Target, the putative ABC transporter ATP-binding protein YxlF: MPAIEIVGLRKSYGTFDAVRDVSFAVEPGRVVGLLGPNGAGKTTTLNVLLGLASASAGTATIQGSPYAALEKPGQVVGALLDAGGLHPGRSGRDHLRVLATAAGIGGRRVDEVLALVGMDRAADRRVRTYSLGMRQRIGLAAALLGDPQVLVLDEPANGLDPAGMRWMREVLRSFADAGGAVLLASHVLAEVTQVADDLVVIGQGQVIADGPLTDLVRGESLEDFYLNLTAETEGVR

Starting nanobody: QVQLVESGGGLVQAGGSLRLSCAASGSNARPLMRGWYRQAPGKQRELVAAIVLGGGEYYADSVKGRFTLSRDNAKNTVYLQMNSLKPEDTAVYYCNVMLRRSYWGQGTQVTVSS

A model of the two together, with the target as the first chain:
Amino acid sequence: MPAIEIVGLRKSYGTFDAVRDVSFAVEPGRVVGLLGPNGAGKTTTLNVLLGLASASAGTATIQGSPYAALEKPGQVVGALLDAGGLHPGRSGRDHLRVLATAAGIGGRRVDEVLALVGMDRAADRRVRTYSLGMRQRIGLAAALLGDPQVLVLDEPANGLDPAGMRWMREVLRSFADAGGAVLLASHVLAEVTQVADDLVVIGQGQVIADGPLTDLVRGESLEDFYLNLTAETEGVR
Amino acid sequence: QVQLVESGGGLVQAGGSLRLSCAASGSNARPLMRGWYRQAPGKQRELVAAIVLGGGEYYADSVKGRFTLSRDNAKNTVYLQMNSLKPEDTAVYYCNVMLRRSYWGQGTQVTVSS
Repeated sequence: MPAIEIVGLRKSYGTFDAVRDVSFAVEPGRVVGLLGPNGAGKTTTLNVLLGLASASAGTATIQGSPYAALEKPGQVVGALLDAGGLHPGRSGRDHLRVLATAAGIGGRRVDEVLALVGMDRAADRRVRTYSLGMRQRIGLAAALLGDPQVLVLDEPANGLDPAGMRWMREVLRSFADAGGAVLLASHVLAEVTQVADDLVVIGQGQVIADGPLTDLVRGESLEDFYLNLTAETEGVR
Repeated sequence: QVQLVESGGGLVQAGGSLRLSCAASGSNARPLMRGWYRQAPGKQRELVAAIVLGGGEYYADSVKGRFTLSRDNAKNTVYLQMNSLKPEDTAVYYCNVMLRRSYWGQGTQVTVSS
């Protein structure tokens, strides 16, 4: 059974179809890259999946259930969507404690995720003093807080230096290799292809290409592959 | 399935040393964290020391400067060198490997007598 399943998904805002027809799955143990230019429907797809928006048609499920039907969603799926959820006057530790309390998670888990993301020493400093990389690490700690089976990340490497990007890839790879499922949205081909098992290319609210990364980029440079696919969709050819 | 084999616990006088070891098998996945927890009678299990993905090390304040982690990657084994032991270090020590979730050893008793 797929950990994430999206079937015939459509999301409209008035006359604007942000997502027109999106179908794909993420299996346990796999990293799936949702790749496309900004405005292609990536964030809208993730918002529907995570219950932040309702579908206009189709379905989106996590572990067989719509997000709204999950009893303790933070213990099933962890999300890192944007870095703007942190209160600048609060410490990283206090942010995680608030989330843990809301989810019924013990304080020991907060110490564990802080150690895991390398923020245990800085956790008592206020978020306003954090670099962007430190905020991303706290965001990832928050995503891992509930011991989830599934991770959903929107542009998780945004704002990271090269060492931070490598670290993020290693964490996602480790999570998947241990049987977790990862959905990673990005507009940057290099970020996706260094970690993903499978690629879902999305443009104008539709899936353009889908499959194992090794099948999709066979015999071509990564950049040429992506440019060829996006040129075909833009050129109406 | 991950299997963890711990060794090295025992009885020691205050100021003494012990070295714990934990060999892991059954998975090739790189762990997010691996290390040691302890649980004293009547207390909750607490994180003592860990090696995290990316090479960082964590030590609880109560053991900093006294406990040292090391590893032998060829044997897939993590060691905890415990020096200057105090009676307060008396606990069952558990090896932990955190992949997506935690796996635990059987626990080894460390008793520090005054």

The site is mostly helical, with target residues Leu116, Val171 and Phe175 offering nonpolar surface among charged ones such as Arg109, Glu112 and Glu170. Loops contribute Asp120, Arg121 and Asp147 to Gln149. All structures and outcomes here come from modelling, so they are plausible but untested.

Numbering is sequential along each chain, not an antibody scheme. Edited residues are always the nanobody's, and their contact partners the target's. Each variant is built on and compared with the reference, the best design so far.

The first variant changes proline 31 to glycine (CDR1), leucine 53 to isoleucine (CDR2) and leucine 99 to glutamate (CDR3). Pro31 grazes Ser174, Leu53 packs against Glu170 and Val171, and Leu99 brushes Ala178. Computed binding goes down sharply. The new residues keep those partners, but the nanobody's Arg30 loses its salt bridge to Glu170 and backbone hydrogen bond to Ser174, and its Ala29 leaves Asp177. Swapping rigid proline for flexible glycine may loosen CDR1, though no edit is tested alone.

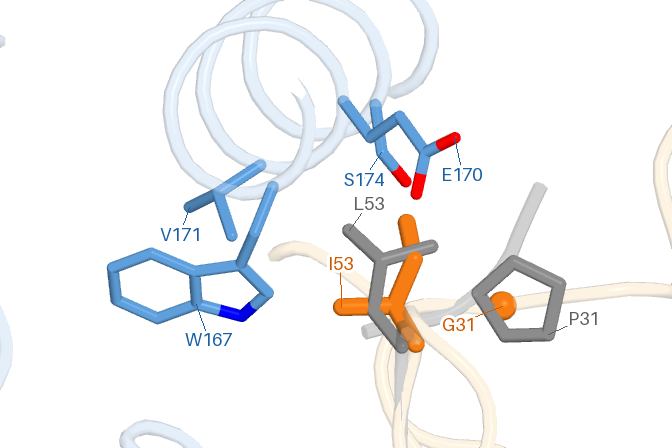
Leucine 53 to isoleucine and proline 31 to glycine near target Glu170, Val171 and Ser174, with old side chains gray, new ones orange and target residues blue. Each close-up shows one of several predicted models, with close polar atoms joined by dashes; only those that persist from model to model count as bonds in the text.

Next come leucine 32 to serine and methionine 33 to phenylalanine in CDR1, with methionine 98 to lysine in CDR3. Leu32 rests on Leu116 and Val171, Met33 skims Glu112, Ala115 and Leu116, and Met98 lies against Glu112. Computed binding goes far down, and the model cannot place the nanobody reliably. One plausible cause is that small, polar serine cannot cover the nonpolar patch.

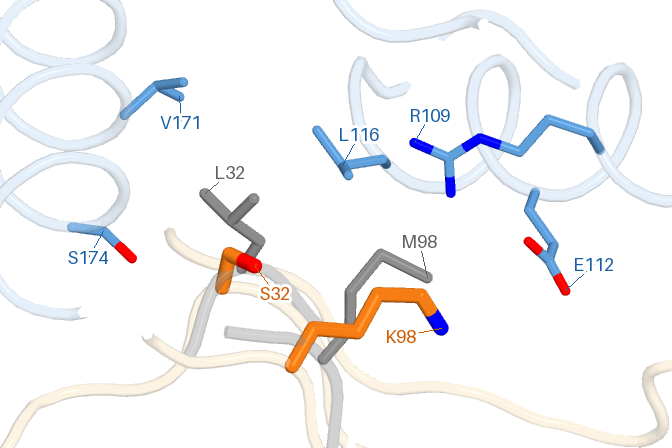
Leucine 32 to serine and methionine 98 to lysine, overlaid on the earlier pose near target Glu112, Leu116 and Val171.

Another variant combines leucine 32 to methionine, leucine 53 to isoleucine and serine 102 to threonine. Both leucines touch Val171, while Ser102 in CDR3 has no stable partner. Computed binding goes up, making this the reference. Met32 keeps Leu116 and Val171, reaches Phe175 and forms a backbone hydrogen bond to Ser174. Ile53 keeps its partners, and Thr102 hydrogen bonds to Arg109 and Glu112. The nanobody's Met33 also settles on Ala115, and its Gly54 backbone bonds to Glu170. Methionine's flexible reach and threonine's new bonds could both contribute.

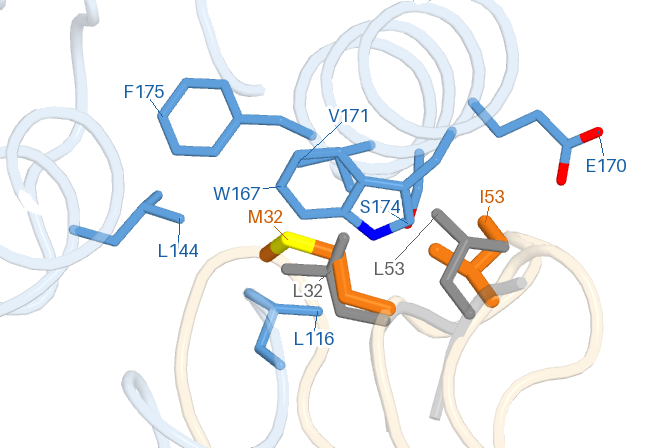
Leucine 32 to methionine and leucine 53 to isoleucine beside target Leu116, Glu170, Val171 and Phe175.

Alanine 29 to threonine is then paired with arginine 101 to leucine. Ala29 in CDR1 sits against Asp177 and Ala178, and Arg101 in CDR3 only grazes Asp147. Computed binding holds about level, so the reference stays. Thr29 adds a hydrogen bond to the Asp177 backbone, and Leu101 has no lasting contact. The added bond may be worth little if it merely replaces one to water.

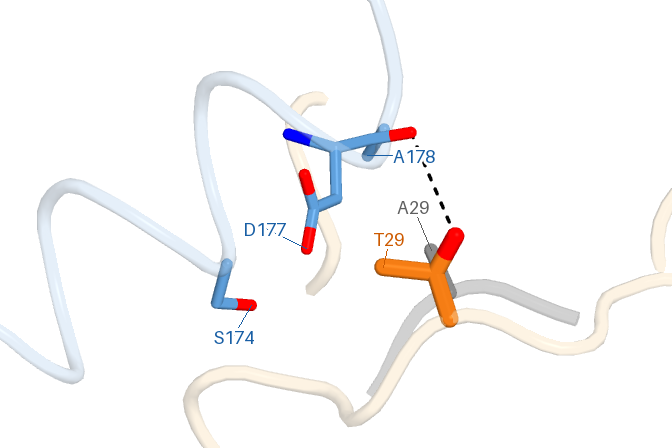
Alanine 29 to threonine next to target Asp177 and Ala178.

In CDR2, the edits are glycine 54 to asparagine and tyrosine 58 to phenylalanine. Gly54 has its backbone bond to Glu170, and Tyr58 lies on Ala115 and Asp120. There is no real change in computed binding, and neither edit is kept. Asn54 trades the bond for packing against Glu170, while Phe58 retains both partners, suggesting the hydroxyl adds little here.

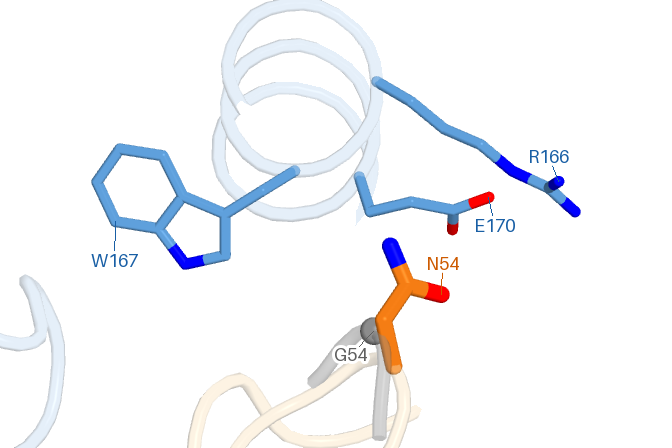
Glycine 54 to asparagine near target Arg166, Trp167 and Glu170.

Valine 52 to alanine comes with arginine 101 to tyrosine. Val52 in CDR2 packs against Leu116, and Arg101 brushes Asp147. With this pair, computed binding goes down. Ala52 still meets Leu116 and Tyr101 still skims Asp147, so the contacts don't explain the loss.

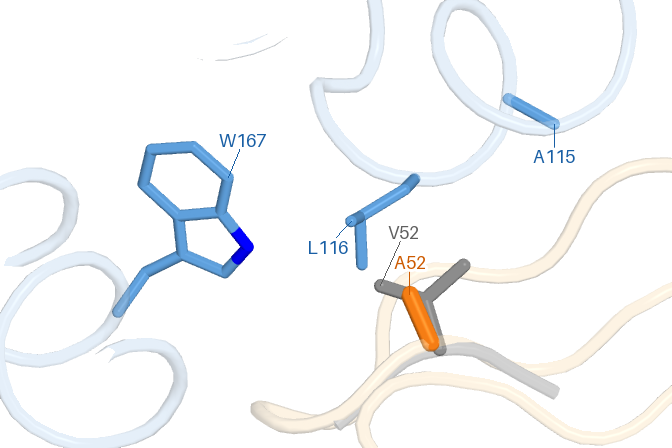
Valine 52 to alanine beside target Ala115, Leu116 and Trp167.

Now take methionine 33 to phenylalanine with valine 52 to aspartate. Met33 covers Glu112, Ala115 and Leu116, the last shared with Val52. Computed binding goes up, and both edits enter the reference. Phe33 rests on Ala115 and Leu116, while Asp52 only grazes Trp167. The nanobody's Tyr58 and the backbone of its Tyr59 engage Arg121, although its Gly54 loses the Glu170 bond and its Trp104 leaves Arg108. The ring probably suits this nonpolar surface, but the credit is shared. Since Phe33 also appears in the variant with Ser32 and Lys98, that earlier loss more likely involves those two.

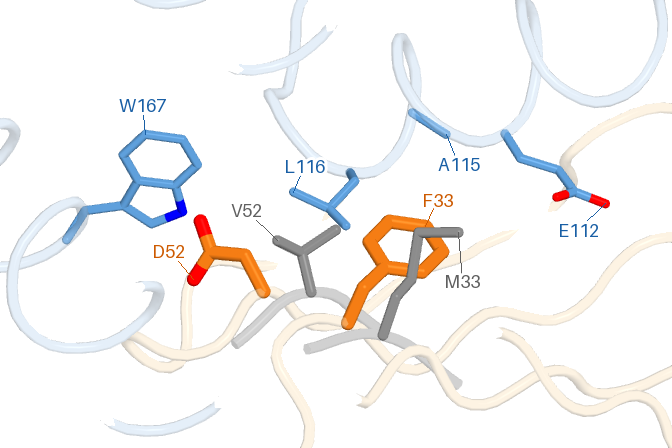
Methionine 33 to phenylalanine and valine 52 to aspartate near target Ala115, Leu116 and Trp167.

The next edits are isoleucine 53 to valine and glycine 54 to valine. Ile53 sits on Glu170 and Val171, and Gly54 now hardly reaches Glu170. The result is that computed binding goes up, and this becomes the reference. Val53 keeps both partners, Val54 packs against Arg166 and Glu170, and the nanobody's Arg30 adds packing on Glu170. The two compact valines may fit well together against the carbon stems of these charged side chains.

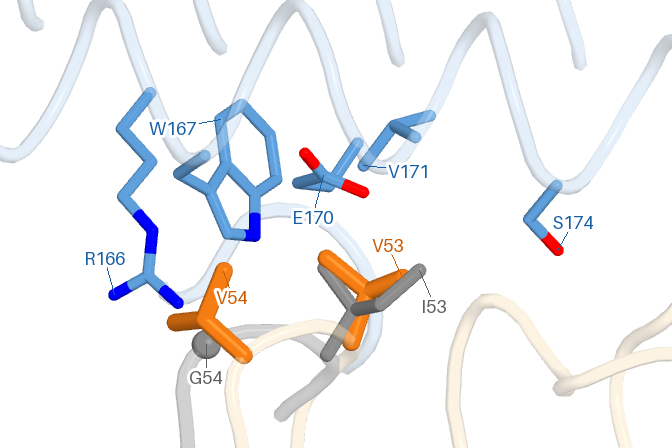
Isoleucine 53 to valine and glycine 54 to valine against target Arg166, Glu170 and Val171.

Phenylalanine 33 to leucine is tried with methionine 98 to phenylalanine. Phe33 contacts Ala115 and Leu116, and Met98 contacts Glu112 and Leu116. Here computed binding goes down. Leu33 keeps its partners and Phe98 adds Val113, but the nanobody's Arg30 loses its packing on Glu170. Leucine may cover less surface, or the rigid ring at 98 may fit less well than methionine.

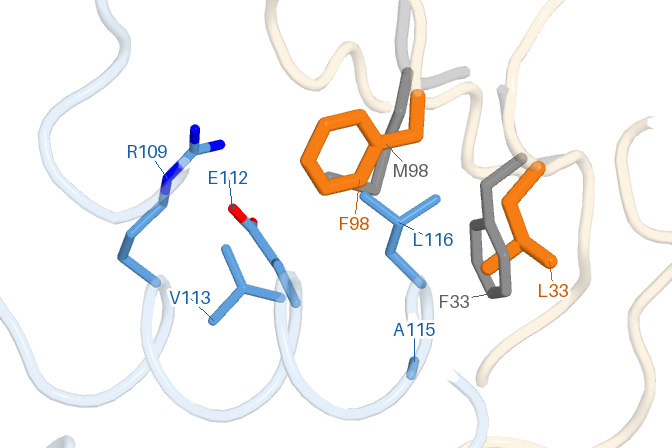
Methionine 98 to phenylalanine and phenylalanine 33 to leucine around target Glu112, Val113, Ala115 and Leu116.

Then comes tyrosine 58 to phenylalanine with arginine 100 to serine. Tyr58 packs against and hydrogen bonds to Arg121. Arg100 in CDR3 bonds to the Pro148 backbone and lies along Gln149, Phe175 and Gly180. Computed binding is essentially unchanged, leaving the reference in place. Phe58 has no steady partner, while Ser100 touches Phe175 and bonds to the Ala178 backbone. The nanobody's Arg101 picks up Gln149 and its Thr102 backbone bonds to Asp147, which may offset the losses.

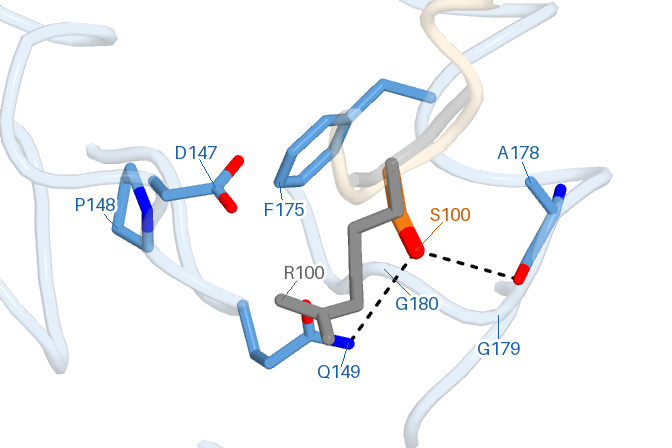
Arginine 100 to serine near target Pro148, Phe175 and Ala178.

One variant rewrites a stretch of CDR3: arginine 100 to lysine, arginine 101 to tyrosine and threonine 102 to glycine. These residues respectively bond to the Pro148 backbone, graze Asp147 and bond to Arg109. Computed binding goes down steeply. The pose shifts, leaving Lys100 with only glancing contacts and Gly102 with no stable ones, although Tyr101 bonds to Glu112. The nanobody's Met32 loses Leu116, and its Arg30 gives up the Ser174 bond and nears the like-charged Arg173. Losing two CDR3 hydrogen bonds together may let the whole nanobody slide.

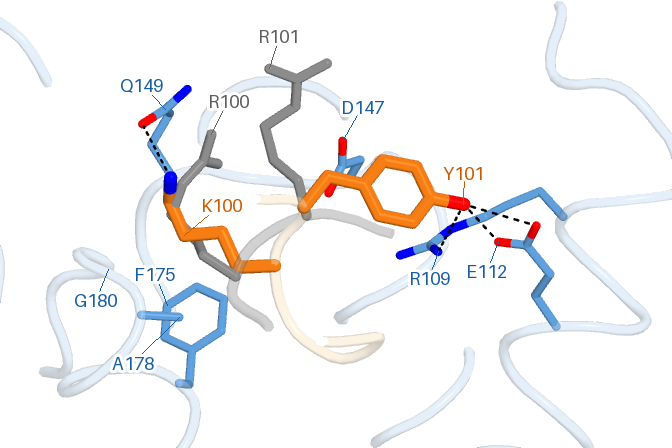
Arginine 100 to lysine and arginine 101 to tyrosine near target Glu112, Asp147 and Gln149.

Methionine 32 to lysine, phenylalanine 33 to tyrosine and threonine 102 to alanine go in together. Met32 spans Leu116, Val171 and Phe175, Phe33 covers Ala115 and Leu116, and Thr102 bonds to Arg109. Computed binding goes a long way down, with no trustworthy pose. A charge and a hydroxyl on the nonpolar patch would be costly to bury, and alanine cannot make threonine's side-chain bond, so any of the three could be responsible.

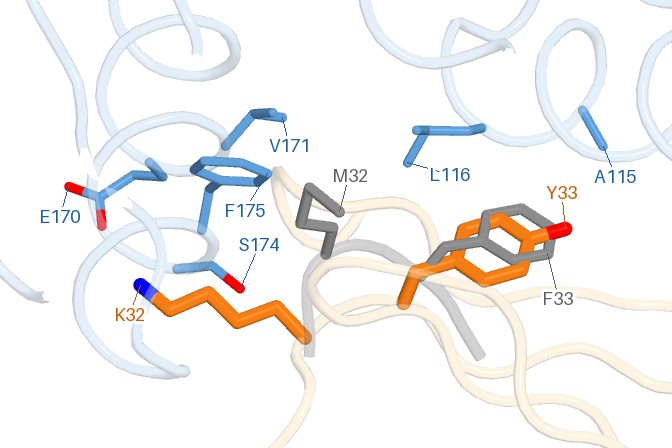
Methionine 32 to lysine and phenylalanine 33 to tyrosine, overlaid on the earlier pose near target Ala115, Leu116, Val171 and Phe175.

Leucine 99 to isoleucine accompanies arginine 100 to histidine. Leu99 rests on Ala178, and Arg100 reaches the Pro148 backbone. For this variant, computed binding goes down. Ile99 only brushes Ala178, and His100 packs against Gln149, Phe175 and Ala178 without a hydrogen bond. The nanobody's Met32 also slips off Leu116. Unlike serine, histidine finds no substitute bond, which may matter alongside the looser fit at 99.

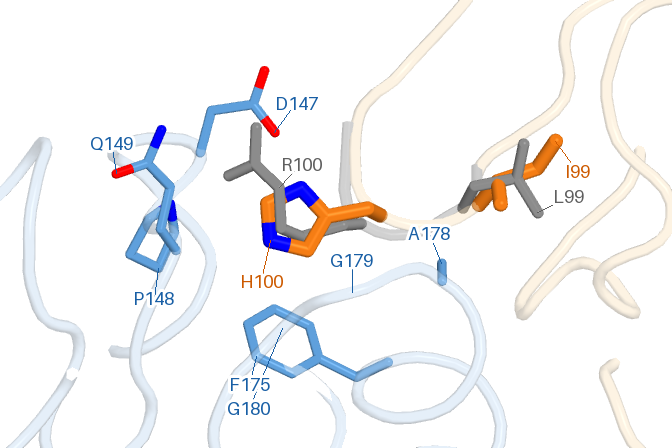
Arginine 100 to histidine and leucine 99 to isoleucine near target Pro148, Gln149, Phe175 and Ala178.

Alanine 29 to tyrosine is combined with tyrosine 58 to glutamine. Ala29 touches Asp177 and Ala178, and Tyr58 holds Arg121. Computed binding stays about the same, and the reference stands. Tyr29 keeps alanine's partners, while Gln58 merely skims Ala115 and Asp120. The nanobody's Asp52 and Val54 gain packing on Trp167, and its Met98 leaves Glu112. Both edited positions appear tolerant.

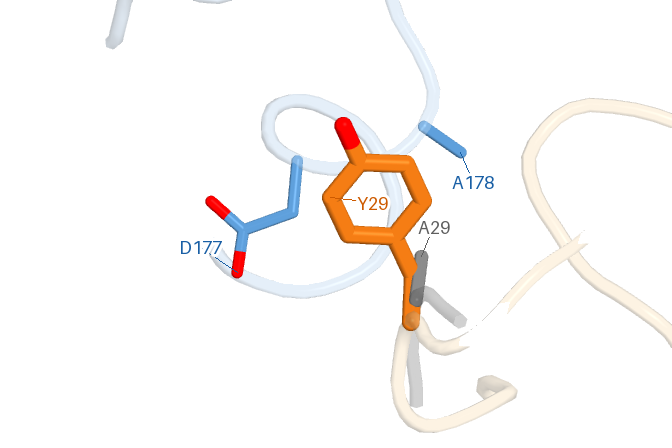
Alanine 29 to tyrosine beside target Asp177 and Ala178.

The best design overall carries Met32, Phe33, Asp52, Val53, Val54 and Thr102. Its computed binding is far above the start's, with a confidently modelled interface.

Final nanobody: QVQLVESGGGLVQAGGSLRLSCAASGSNARPMFRGWYRQAPGKQRELVAAIDVVGGEYYADSVKGRFTLSRDNAKNTVYLQMNSLKPEDTAVYYCNVMLRRTYWGQGTQVTVSS

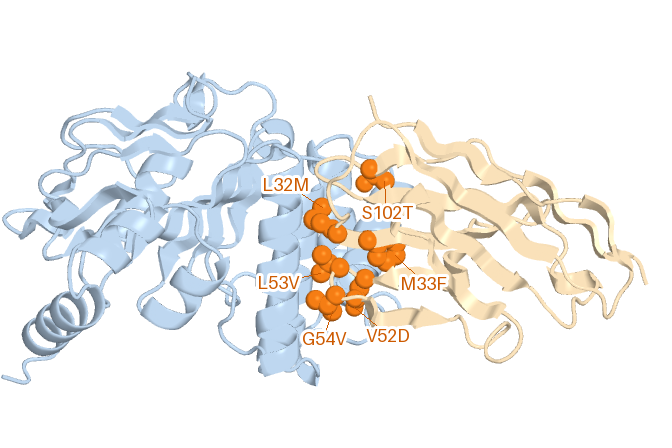
The whole final complex, with the target pale blue, the nanobody pale orange and side chains that differ from the start as orange spheres.

For this target, the predictions favor a nonpolar core: nanobody Met32 on Leu116, Val171 and Phe175, with Phe33 and Met98 also covering Leu116. They favor compact valines at 53 and 54 along Arg166, Glu170 and Val171. Around that core, they favor the nanobody's Arg30 paired with Glu170, Thr102 bonded to Arg109, and a residue at 100 that bonds to target backbone, as arginine and serine do. Positions 29 and 58 look permissive. Though inferred from combined edits, the things to avoid are polar or charged residues at 32, glycine in place of Pro31, and removing the hydrogen bonds at 100 and 102 together.